# Tuning a minibinder along a strand edge of a DUF72 domain

The surface covered by this binder is mostly β-sheet. It includes a strand near the target's N-terminus, another near its C-terminus, and the mixture of nonpolar and acidic side chains around them. The target is a DUF72 domain-containing protein from Gammaproteobacteria, and the binder is a 71-residue minibinder.

Target sequence: MLPHIYIGTGGYADTDLIGTLYPFGTAKEDFLFVYSQHYDTLEINSTFHAPIGQKAFEGMVQKAEGRLNFSVKLHQDFSHQRTATLDQAQLFLNALAPFTAEGLLANLFVQFPTQFERMPLNRRYLAELCQWFADYPLAIEFRHPSWHIPAVFYN

Starting binder sequence: MMRVLRFKFIDRDGNPLYVKVIIDDEGPIHNIILSPDIVEASIRNDPDDPNLYILSIKDKNGNVYSQSFLK

Predicted complex (target, then binder):
Amino acid sequence: MLPHIYIGTGGYADTDLIGTLYPFGTAKEDFLFVYSQHYDTLEINSTFHAPIGQKAFEGMVQKAEGRLNFSVKLHQDFSHQRTATLDQAQLFLNALAPFTAEGLLANLFVQFPTQFERMPLNRRYLAELCQWFADYPLAIEFRHPSWHIPAVFYN
Amino acid sequence: MMRVLRFKFIDRDGNPLYVKVIIDDEGPIHNIILSPDIVEASIRNDPDDPNLYILSIKDKNGNVYSQSFLK
């Protein structure tokens, strides 16, 4: 028997959704409410480019009327620059309190760049990153083919 | 730990349709993330192979696409 599966999109304001999901003339402030009537989850990708404050996440929960859970992309400092610190991970998690306090966080995910090859230094970094987020469901998205061997899928 | 699986289908006009599936290493499918032109999606057990799931999607024009993948 399959578990409950959450269906959603990456973002809710894509122009391709206007005229399909959102009737023409729908005010942008109403997009997330309309979205929440049709989907179970939302993947937030804007967190990759810039820190987003707790108030913005509170607003999303309120506009969706508690109907959505959320998948949240880690900031590029964790995945691409790999200059992030434990303190930055803690600040990131603190900002997600509106999701975590209400049981609305589906998962976090980290998307590594194409050049993030499976090698000792990068394996150590991945292990450290996983420790920082150990109490949260974290999904790993690799782009380098070195990670697609049988041992990698289990480690 | 969860894995991200990515799928690509080509619609009738040659445009890509992308699907991201987040799956737990220990079994359950967690999320399906759809590109905007996909209006429905489902995953089911393959009735002919207990090791496979079948992903099915429908685009905005009603066309259906399917692909099997390993559990």
């Amino acid at each position: 028997m399959l578990p409950h599966i959450y269906i959603g999109t990456g973002g809710y304001a894509d122009t391709d959704l206007i005229g399909t999901l959102y009737p023409f003339g729908t005010a942008k402030e109403d997009f997330l409410f309309v979205y929440s009537q049709h989907y179970d989850t939302l993947e937030i990708n804007s967190t990759f480019h810039a820190p987003i404050g707790q108030k913005a996440f509170e607003g999303m929960v309120q506009k969706a009327e508690g109907r959505l859970n959320f998948s949240v992309k880690l900031h590029q400092d964790f995945s691409h620059q790999r200059t992030a610190t434990l303190d930055q991970a803690q600040l990131f998690l603190n900002a997600l309190a509106p999701f975590t306090a209400e049981g609305l966080l589906a998962n976090l995910f980290v998307q590594f760049p194409t050049q993030f090859e499976r090698m000792p230094l990068n394996r150590r970094y991945l292990a450290e990153l996983c420790q920082w987020f150990a109490d949260y469901p974290l999904a790993i998205e690799f782009r380098h083919p070195s990670w697609h061997i049988p041992a990698v899928f289990y480690n | 730990m969860m894995r991200v699986l990515r799928f690509k289908f080509i619609d009738r006009d040659g445009n890509p349709l992308y699907v991201k599936v987040i799956i737990d290493d220990e079994g359950p499918i967690h999320n399906i993330i759809l590109s905007p032109d996909i209006v429905e999606a489902s995953i089911r057990n393959d009735p002919d192979d207990p090791n496979l799931y079948i992903l099915s999607i429908k685009d905005k024009n009603g066309n259906v696409y399917s692909q099997s993948f390993l559990k």

All structures and outcomes here are computed rather than measured, with each effect inferred by comparing predicted interfaces. Every trial mutates the baseline, meaning the best design up to that point.

## Trial 1: I33N and L34Q

Set against the baseline, the pair I33N and L34Q is predicted to underperform by a wide margin. Binder Ile33, at the end of the third strand, rests against target Thr9 and Glu43. Leu34, in the following loop, touches target Ile7 and bonds through its backbone to Gly8. With polar amides at both positions, the complex cannot be modelled reliably. Lost nonpolar contact is a plausible cause, though the mutations cannot be judged separately.

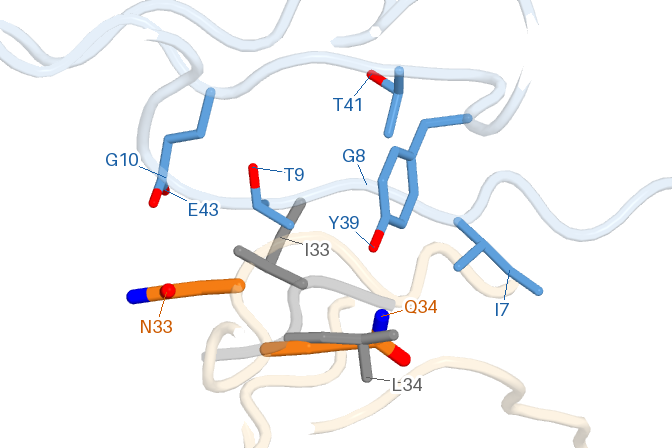
I33N and L34Q near target Ile7, Gly8, Thr9 and Glu43, with old side chains gray, new ones orange and target residues blue. Each close-up shows one of several predicted models, with close polar atoms joined by dashes; the discussion ignores those that don't recur across predictions.

## Trial 2: I32V

For the I32V variant, predicted affinity stays about level. Binder Ile32 lies against target Ile5 and Ile7, and its backbone hydrogen-bonds to Tyr6 and Gly8. Valine, one carbon shorter, keeps everything except the Ile7 contact, while binder Arg3 parts from target Phe153. A smaller β-branched residue seems sufficient, but without a gain the baseline stands.

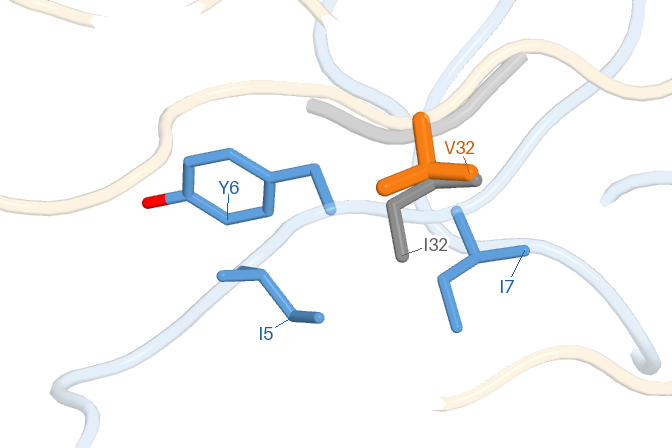
I32V beside target Ile5, Tyr6 and Ile7.

## Trial 3: I33Q

The mutation I33Q hurts predicted binding badly. Glutamine replaces the isoleucine that meets target Thr9 and Glu43, and no dependable binding arrangement emerges. A polar substitution here is therefore damaging even with binder Leu34 intact. Isoleucine probably supplies both nonpolar surface and a preference for strand geometry.

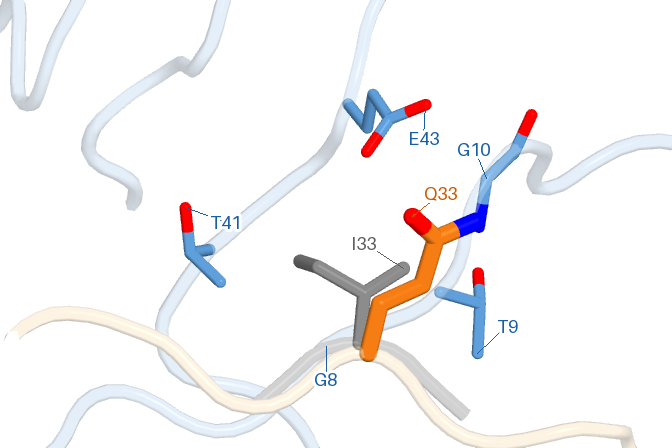
I33Q near target Gly8, Thr9, Gly10 and Glu43.

## Trial 4: K20R and P28R

Together, K20R and P28R make predicted binding stronger. On the binder's second strand, Arg20 retains the salt bridges that lysine made with target Glu43 and Glu141. At the start of the third strand, Arg28 gives up proline's contact with target Pro3 and finds no lasting partner. Elsewhere, binder Ile22 reaches target Ala139, and binder Asn31 gains a hydrogen bond to target Ser71.

Arginine's broad charged group may suit the acidic pair, and removing proline may ease strand formation, but neither mutation can be credited alone. Both enter the baseline.

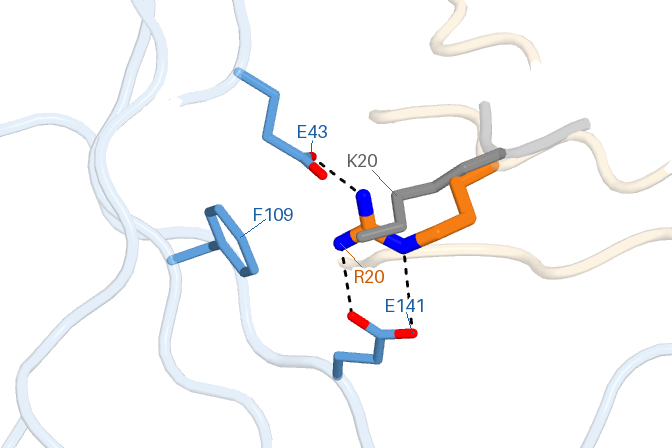
K20R with target Glu43, Phe109 and Glu141.

## Trial 5: M2A

Compared with the new baseline, M2A is predicted to perform far worse. Binder Met2, in the N-terminal loop, lies across target Asn107, Pro137, Leu138 and Ala139. Alanine preserves the backbone hydrogen bonds to Leu138 and Ile140, but otherwise touches only Ala139. A methyl group is probably too short to occupy this site, and the backbone bonds do not compensate.

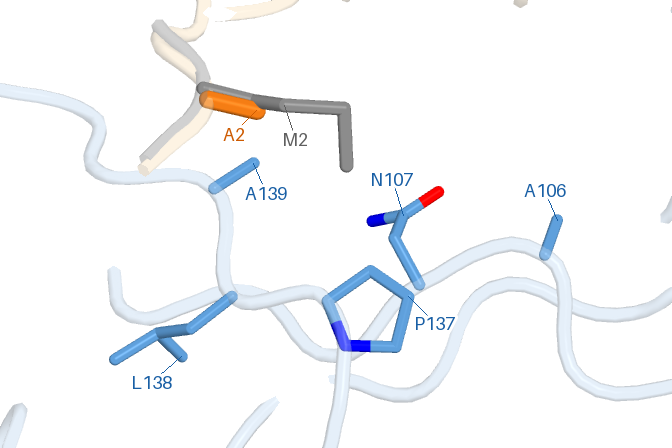
M2A near target Asn107, Pro137, Leu138 and Ala139.

## Trial 6: R20A and N31Q

With R20A and N31Q, predicted affinity falls steeply. Alanine removes the charge that pairs with target Glu43 and Glu141. Glutamine lengthens the third-strand amide that hydrogen-bonds to target Ser71 and Asn107. The variant has no trustworthy modelled position on the target, and either mutation could be responsible.

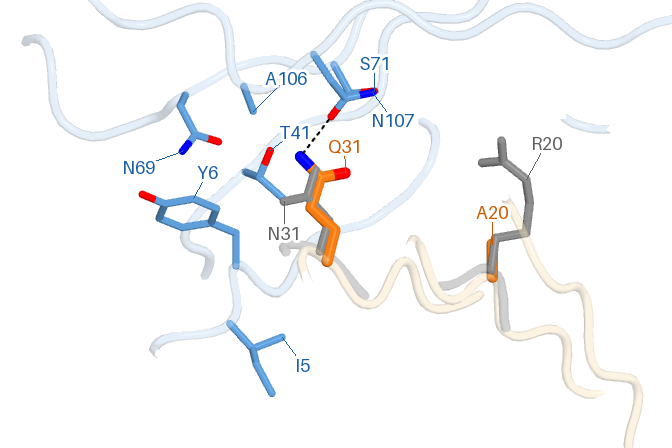
N31Q and R20A, with target Tyr6, Thr41, Ser71 and Asn107 among the residues drawn.

## Trial 7: H30Y

Introducing H30Y helps predicted binding. Histidine and tyrosine make the same backbone link from the binder's third strand to target Tyr6, and the new ring adds no contact. Binder Arg20 now touches target Phe109, while binder Ile32 loses target Ile7. These contacts do not clearly explain the gain, although tyrosine's liking for β-strands may contribute. Tyr30 joins the baseline.

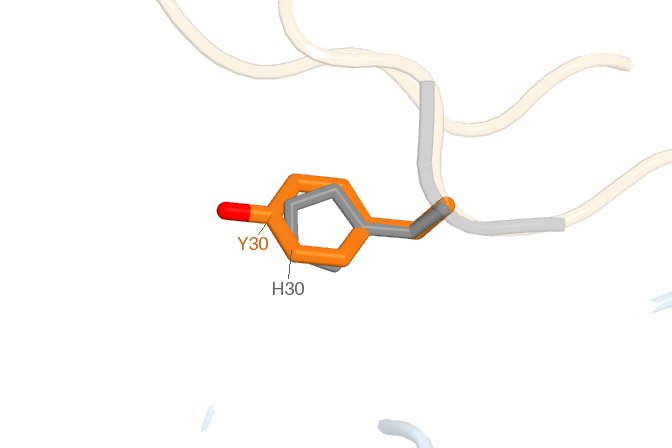
H30Y, with no target residue close enough to be drawn.

## Trial 8: M2F

M2F makes predicted binding much weaker. Phenylalanine keeps methionine's current contacts with target Pro137, Leu138 and Ala139, along with the backbone bond to Ile140. Binder Val4 and Ile32 gain contact with target Ala139 and Ile7 respectively, while binder Arg20 leaves target Phe109 and binder Asn31 leaves target Ser71. The local contacts offer no explanation, but a rigid ring may fit less comfortably than a flexible chain.

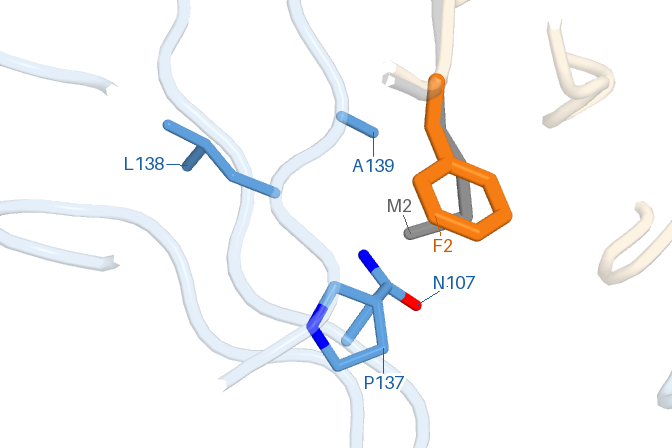
M2F beside target Asn107, Pro137, Leu138 and Ala139.

## Trial 9: I32K

Against the baseline, I32K is predicted to fall far short. Binder Ile32 touches target Ile5 and pairs with the backbone of Tyr6 and Gly8. With lysine there, the binder's placement becomes uncertain. Since valine is tolerated, the likely problem is a long, charged side chain in a nonpolar spot where the strands meet.

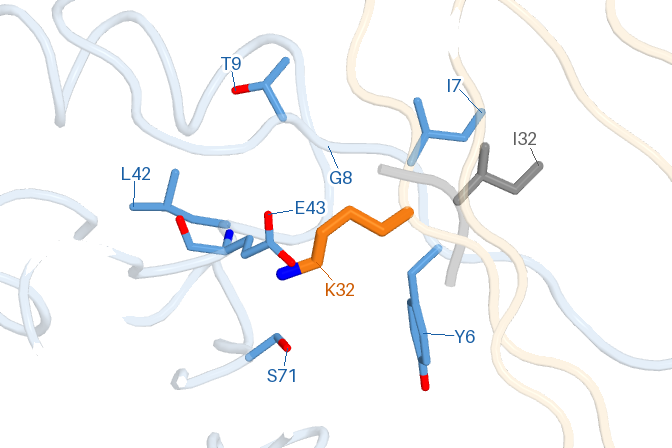
I32K near target Tyr6, Ile7, Gly8 and Glu43.

## Trial 10: I43L

For I43L, expected affinity falls. Ile43, on the binder's fourth strand, touches target Leu2, whereas leucine touches Ile5 instead. Binder Arg20 also loses its contact with target Phe109. The side chains are isomers, so the difference probably lies in shape: branching next to the backbone may suit this strand better.

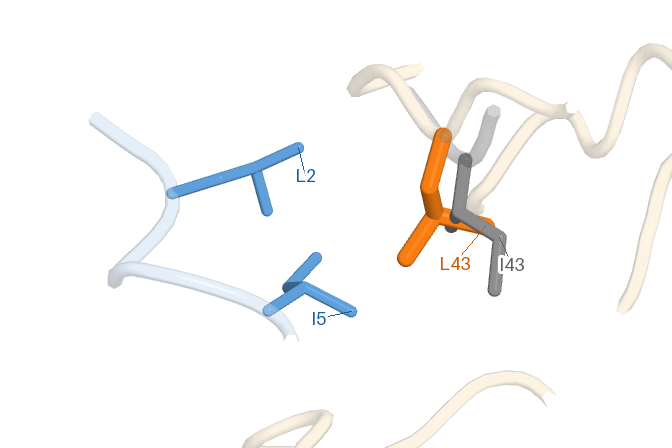
I43L with target Leu2 and Ile5.

## Trial 11: M2Q

The mutation M2Q neither helps nor hurts predicted binding appreciably. Glutamine touches target Ala139 and forms backbone bonds with Leu138 and Ile140, but lacks methionine's packing against Pro137 and Leu138. The binder also loses its contacts with target Phe109 and Ser71, as it does with M2F, so those losses alone cannot explain that result.

Glutamine and alanine make the same contacts yet fare very differently. Across these variants, the simplest inference is that a flexible chain of about methionine's length matters more than hydrophobicity. The baseline keeps Met2.

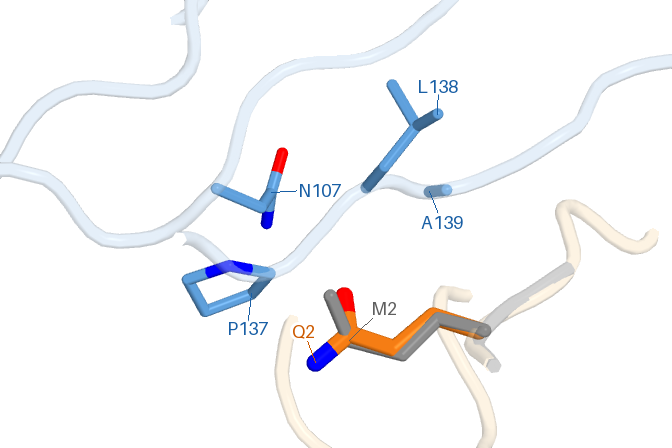
M2Q near target Asn107, Pro137, Leu138 and Ala139.

## Trial 12: R20A

On its own, R20A makes predicted binding far weaker. Binder Arg20 forms salt bridges with target Glu43 and Glu141 and leans on Phe109, while alanine holds on to none of them. The binder also loses touch with target Ser71 and Asp16, and gains at Ala139 and Ile7 do not make up the deficit. This acidic patch appears to need a long, positively charged partner. R20A could thus account for trial 6, leaving the effect of N31Q unknown.

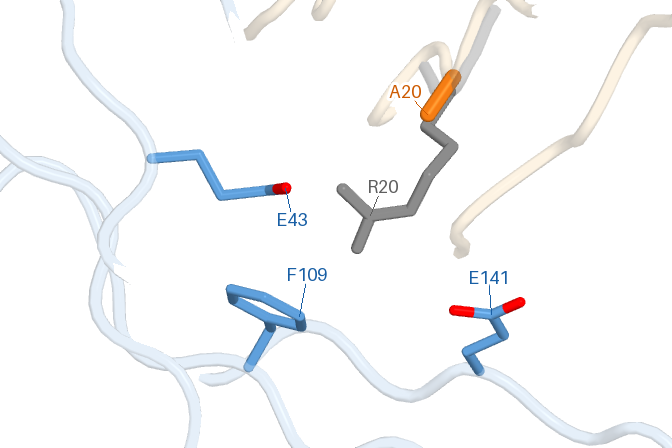
R20A with target Glu43, Phe109 and Glu141.

## Trial 13: R28L

R28L is predicted to underperform the baseline. Binder Arg28 only grazes target Pro3, whereas leucine settles against it. Binder Ile33 gains contact with target Gly8, and binder Arg20 loses target Phe109. The added packing does not explain the decline, though a polar residue may simply suit this edge of the interface better.

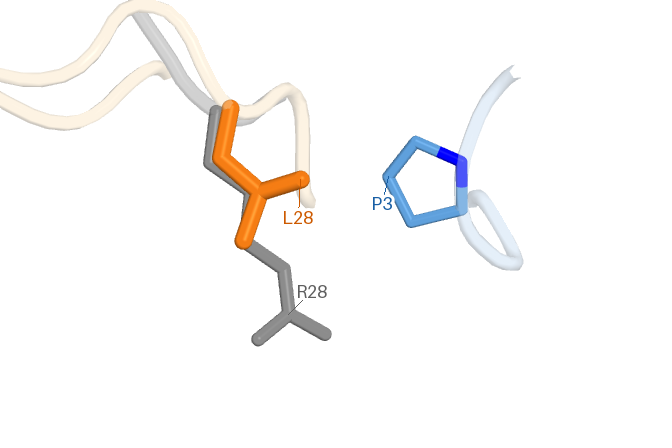
R28L beside target Pro3.

## Trial 14: A41E and L70E

For the variant carrying A41E and L70E, computed affinity drops sharply. On the binder's fourth strand, Ala41 just brushes target Ile7, and glutamate presses a charged side chain against that nonpolar residue. Position 70, on the sixth strand, stays clear of the target either way.

Binder Leu34 loses target Ile7 and binder Asn31 loses target Ser71, although the binder makes new contacts with target Ala106 and Ala139. The charge beside Ile7 may be costly, or Glu70 may disturb the binder's own fold; the trial cannot distinguish them.

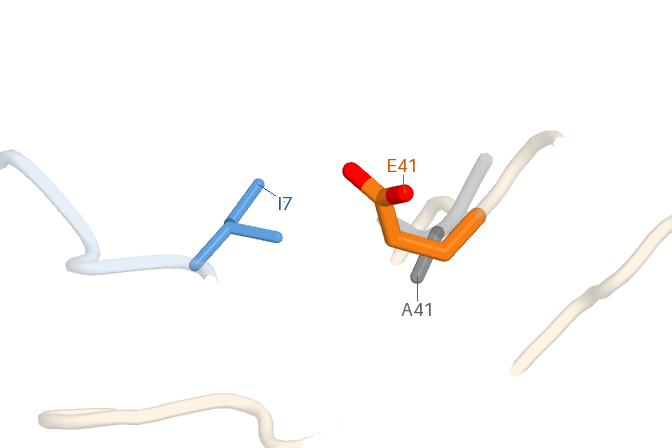
A41E beside target Ile7.

## Trial 15: V64T

V64T has no clear effect on predicted binding. Neither valine nor threonine at this sixth-strand position makes sustained contact with the target. Their similar branched shapes probably make the exchange easy to accommodate. The baseline is unchanged.

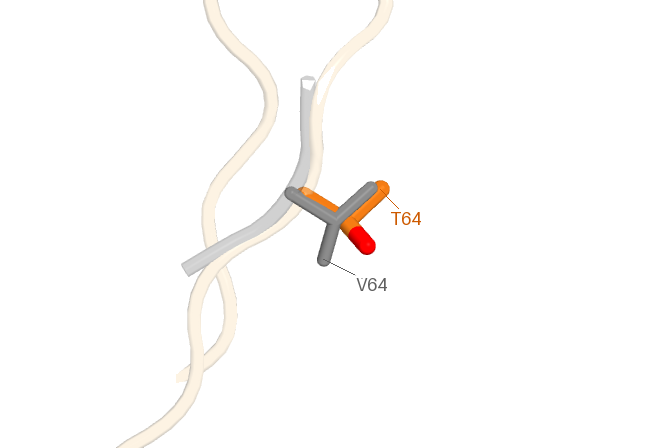
V64T, with no target residue near enough to be drawn.

## Trial 16: R6M and N31G

Combining R6M and N31G makes predicted binding much weaker. Arg6, on the binder's first strand, forms a salt bridge with target Glu141, despite lying near the like charge of target Arg143. Methionine only skims Glu141. Binder Gly31 loses asparagine's hydrogen bonds to target Ser71 and Asn107 and makes just a glancing contact with Tyr6.

Binder Tyr30 and Val4 gain contacts, while Ile22 and Pro36 lose theirs. The missing salt bridge and glycine's flexibility within a strand are both plausible causes, and neither is isolated.

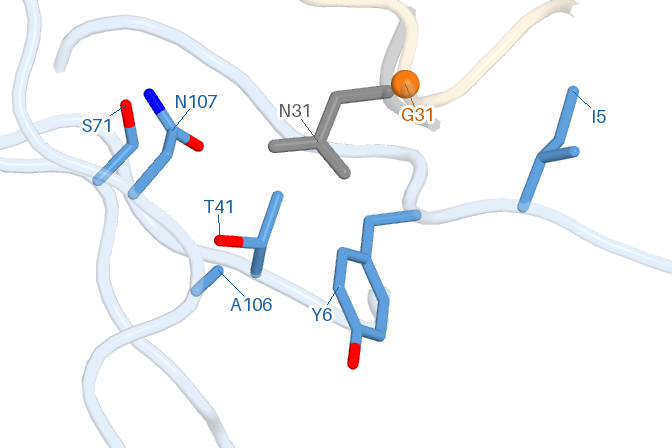
N31G near target Tyr6, Thr41, Ser71 and Asn107.

## Trial 17: A41V

Relative to the baseline, A41V is predicted to do worse. Valine turns alanine's faint contact with target Ile7 into full packing. Binder Ile33 gains target Gly8, while binder Arg20 loses target Phe109. Both larger residues tried at position 41 reach Ile7, and both occur in poorer designs, which suggests there is little spare room even for a nonpolar group.

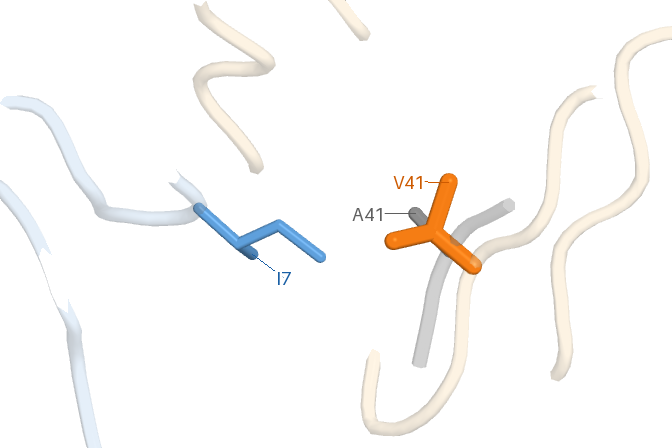
A41V beside target Ile7.

## Trial 18: N31V

For N31V, predicted affinity rises greatly. Binder Asn31 hydrogen-bonds to target Ser71 and Asn107. Valine instead lies against Ile7 and makes backbone bonds with Tyr6 and Gly8, taking over the pairing previously held by binder Ile32.

The binder shifts accordingly. Its Arg28 meets target Tyr6, Ile29 meets Pro3, and Val4 meets Ala139. At the binder's N-terminus, Met1 releases target Ile140, and Met2 loses its contact with Leu138 and its backbone bond to Ile140. A nonpolar, strand-favoring residue probably allows a better alignment of the paired strands, outweighing the lost bonds. Val31 is carried forward.

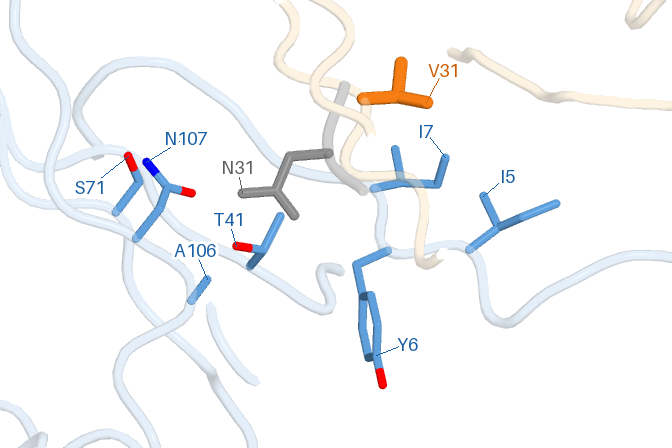
N31V near target Tyr6, Ile7, Ser71 and Asn107.

## The resulting design

The best design overall carries K20R, P28R, H30Y and N31V. It is predicted to bind far better than the starting design, and its interface is modelled with confidence.

Final binder sequence: MMRVLRFKFIDRDGNPLYVRVIIDDEGRIYVIILSPDIVEASIRNDPDDPNLYILSIKDKNGNVYSQSFLK

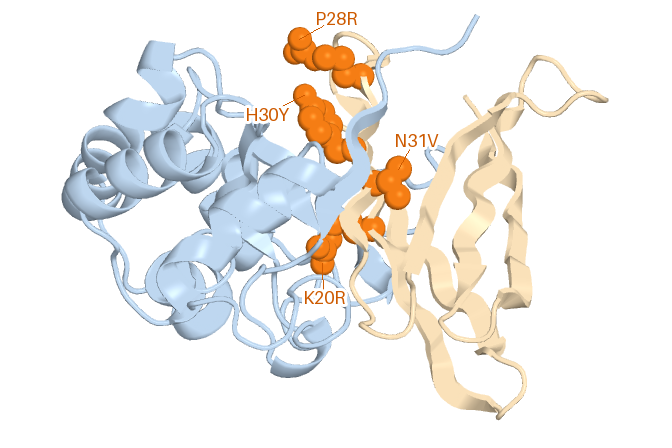
The whole final complex, with the target pale blue, the binder pale orange and side chains that differ from the start as orange spheres.

## What the predictions favor for this target

The predictions favor a binder strand paired with the target's N-terminal strand. In the final model, binder Ile29, Val31 and Ile33 make backbone bonds along target His4, Tyr6, Gly8 and Gly10. Binder Tyr30 covers target Tyr6, Thr41 and Ala106, while Ile32 meets Thr9 and Glu43. Positions 31 to 33 favor nonpolar, β-branched side chains, and position 30 prefers tyrosine to histidine. Lysine at 32 and glutamine at 33 are best avoided, although these, like all the earlier mutations, were tested before the strand shifted.

The acidic patch of target Glu43 and Glu141 favors a long, positive side chain at binder position 20. Binder Arg6 also pairs with Glu141, but its individual contribution is untested. Near target Pro137 and Ala139, binder position 2 favors a flexible chain such as methionine or glutamine over alanine or phenylalanine.

Around this core, the predictions favor arginine over leucine at binder position 28, a small residue at 41, and isoleucine over leucine at 43. Adding nonpolar contact at 28 or 41 lowers predicted affinity, so the features to preserve first are the strand pairing and the charge match.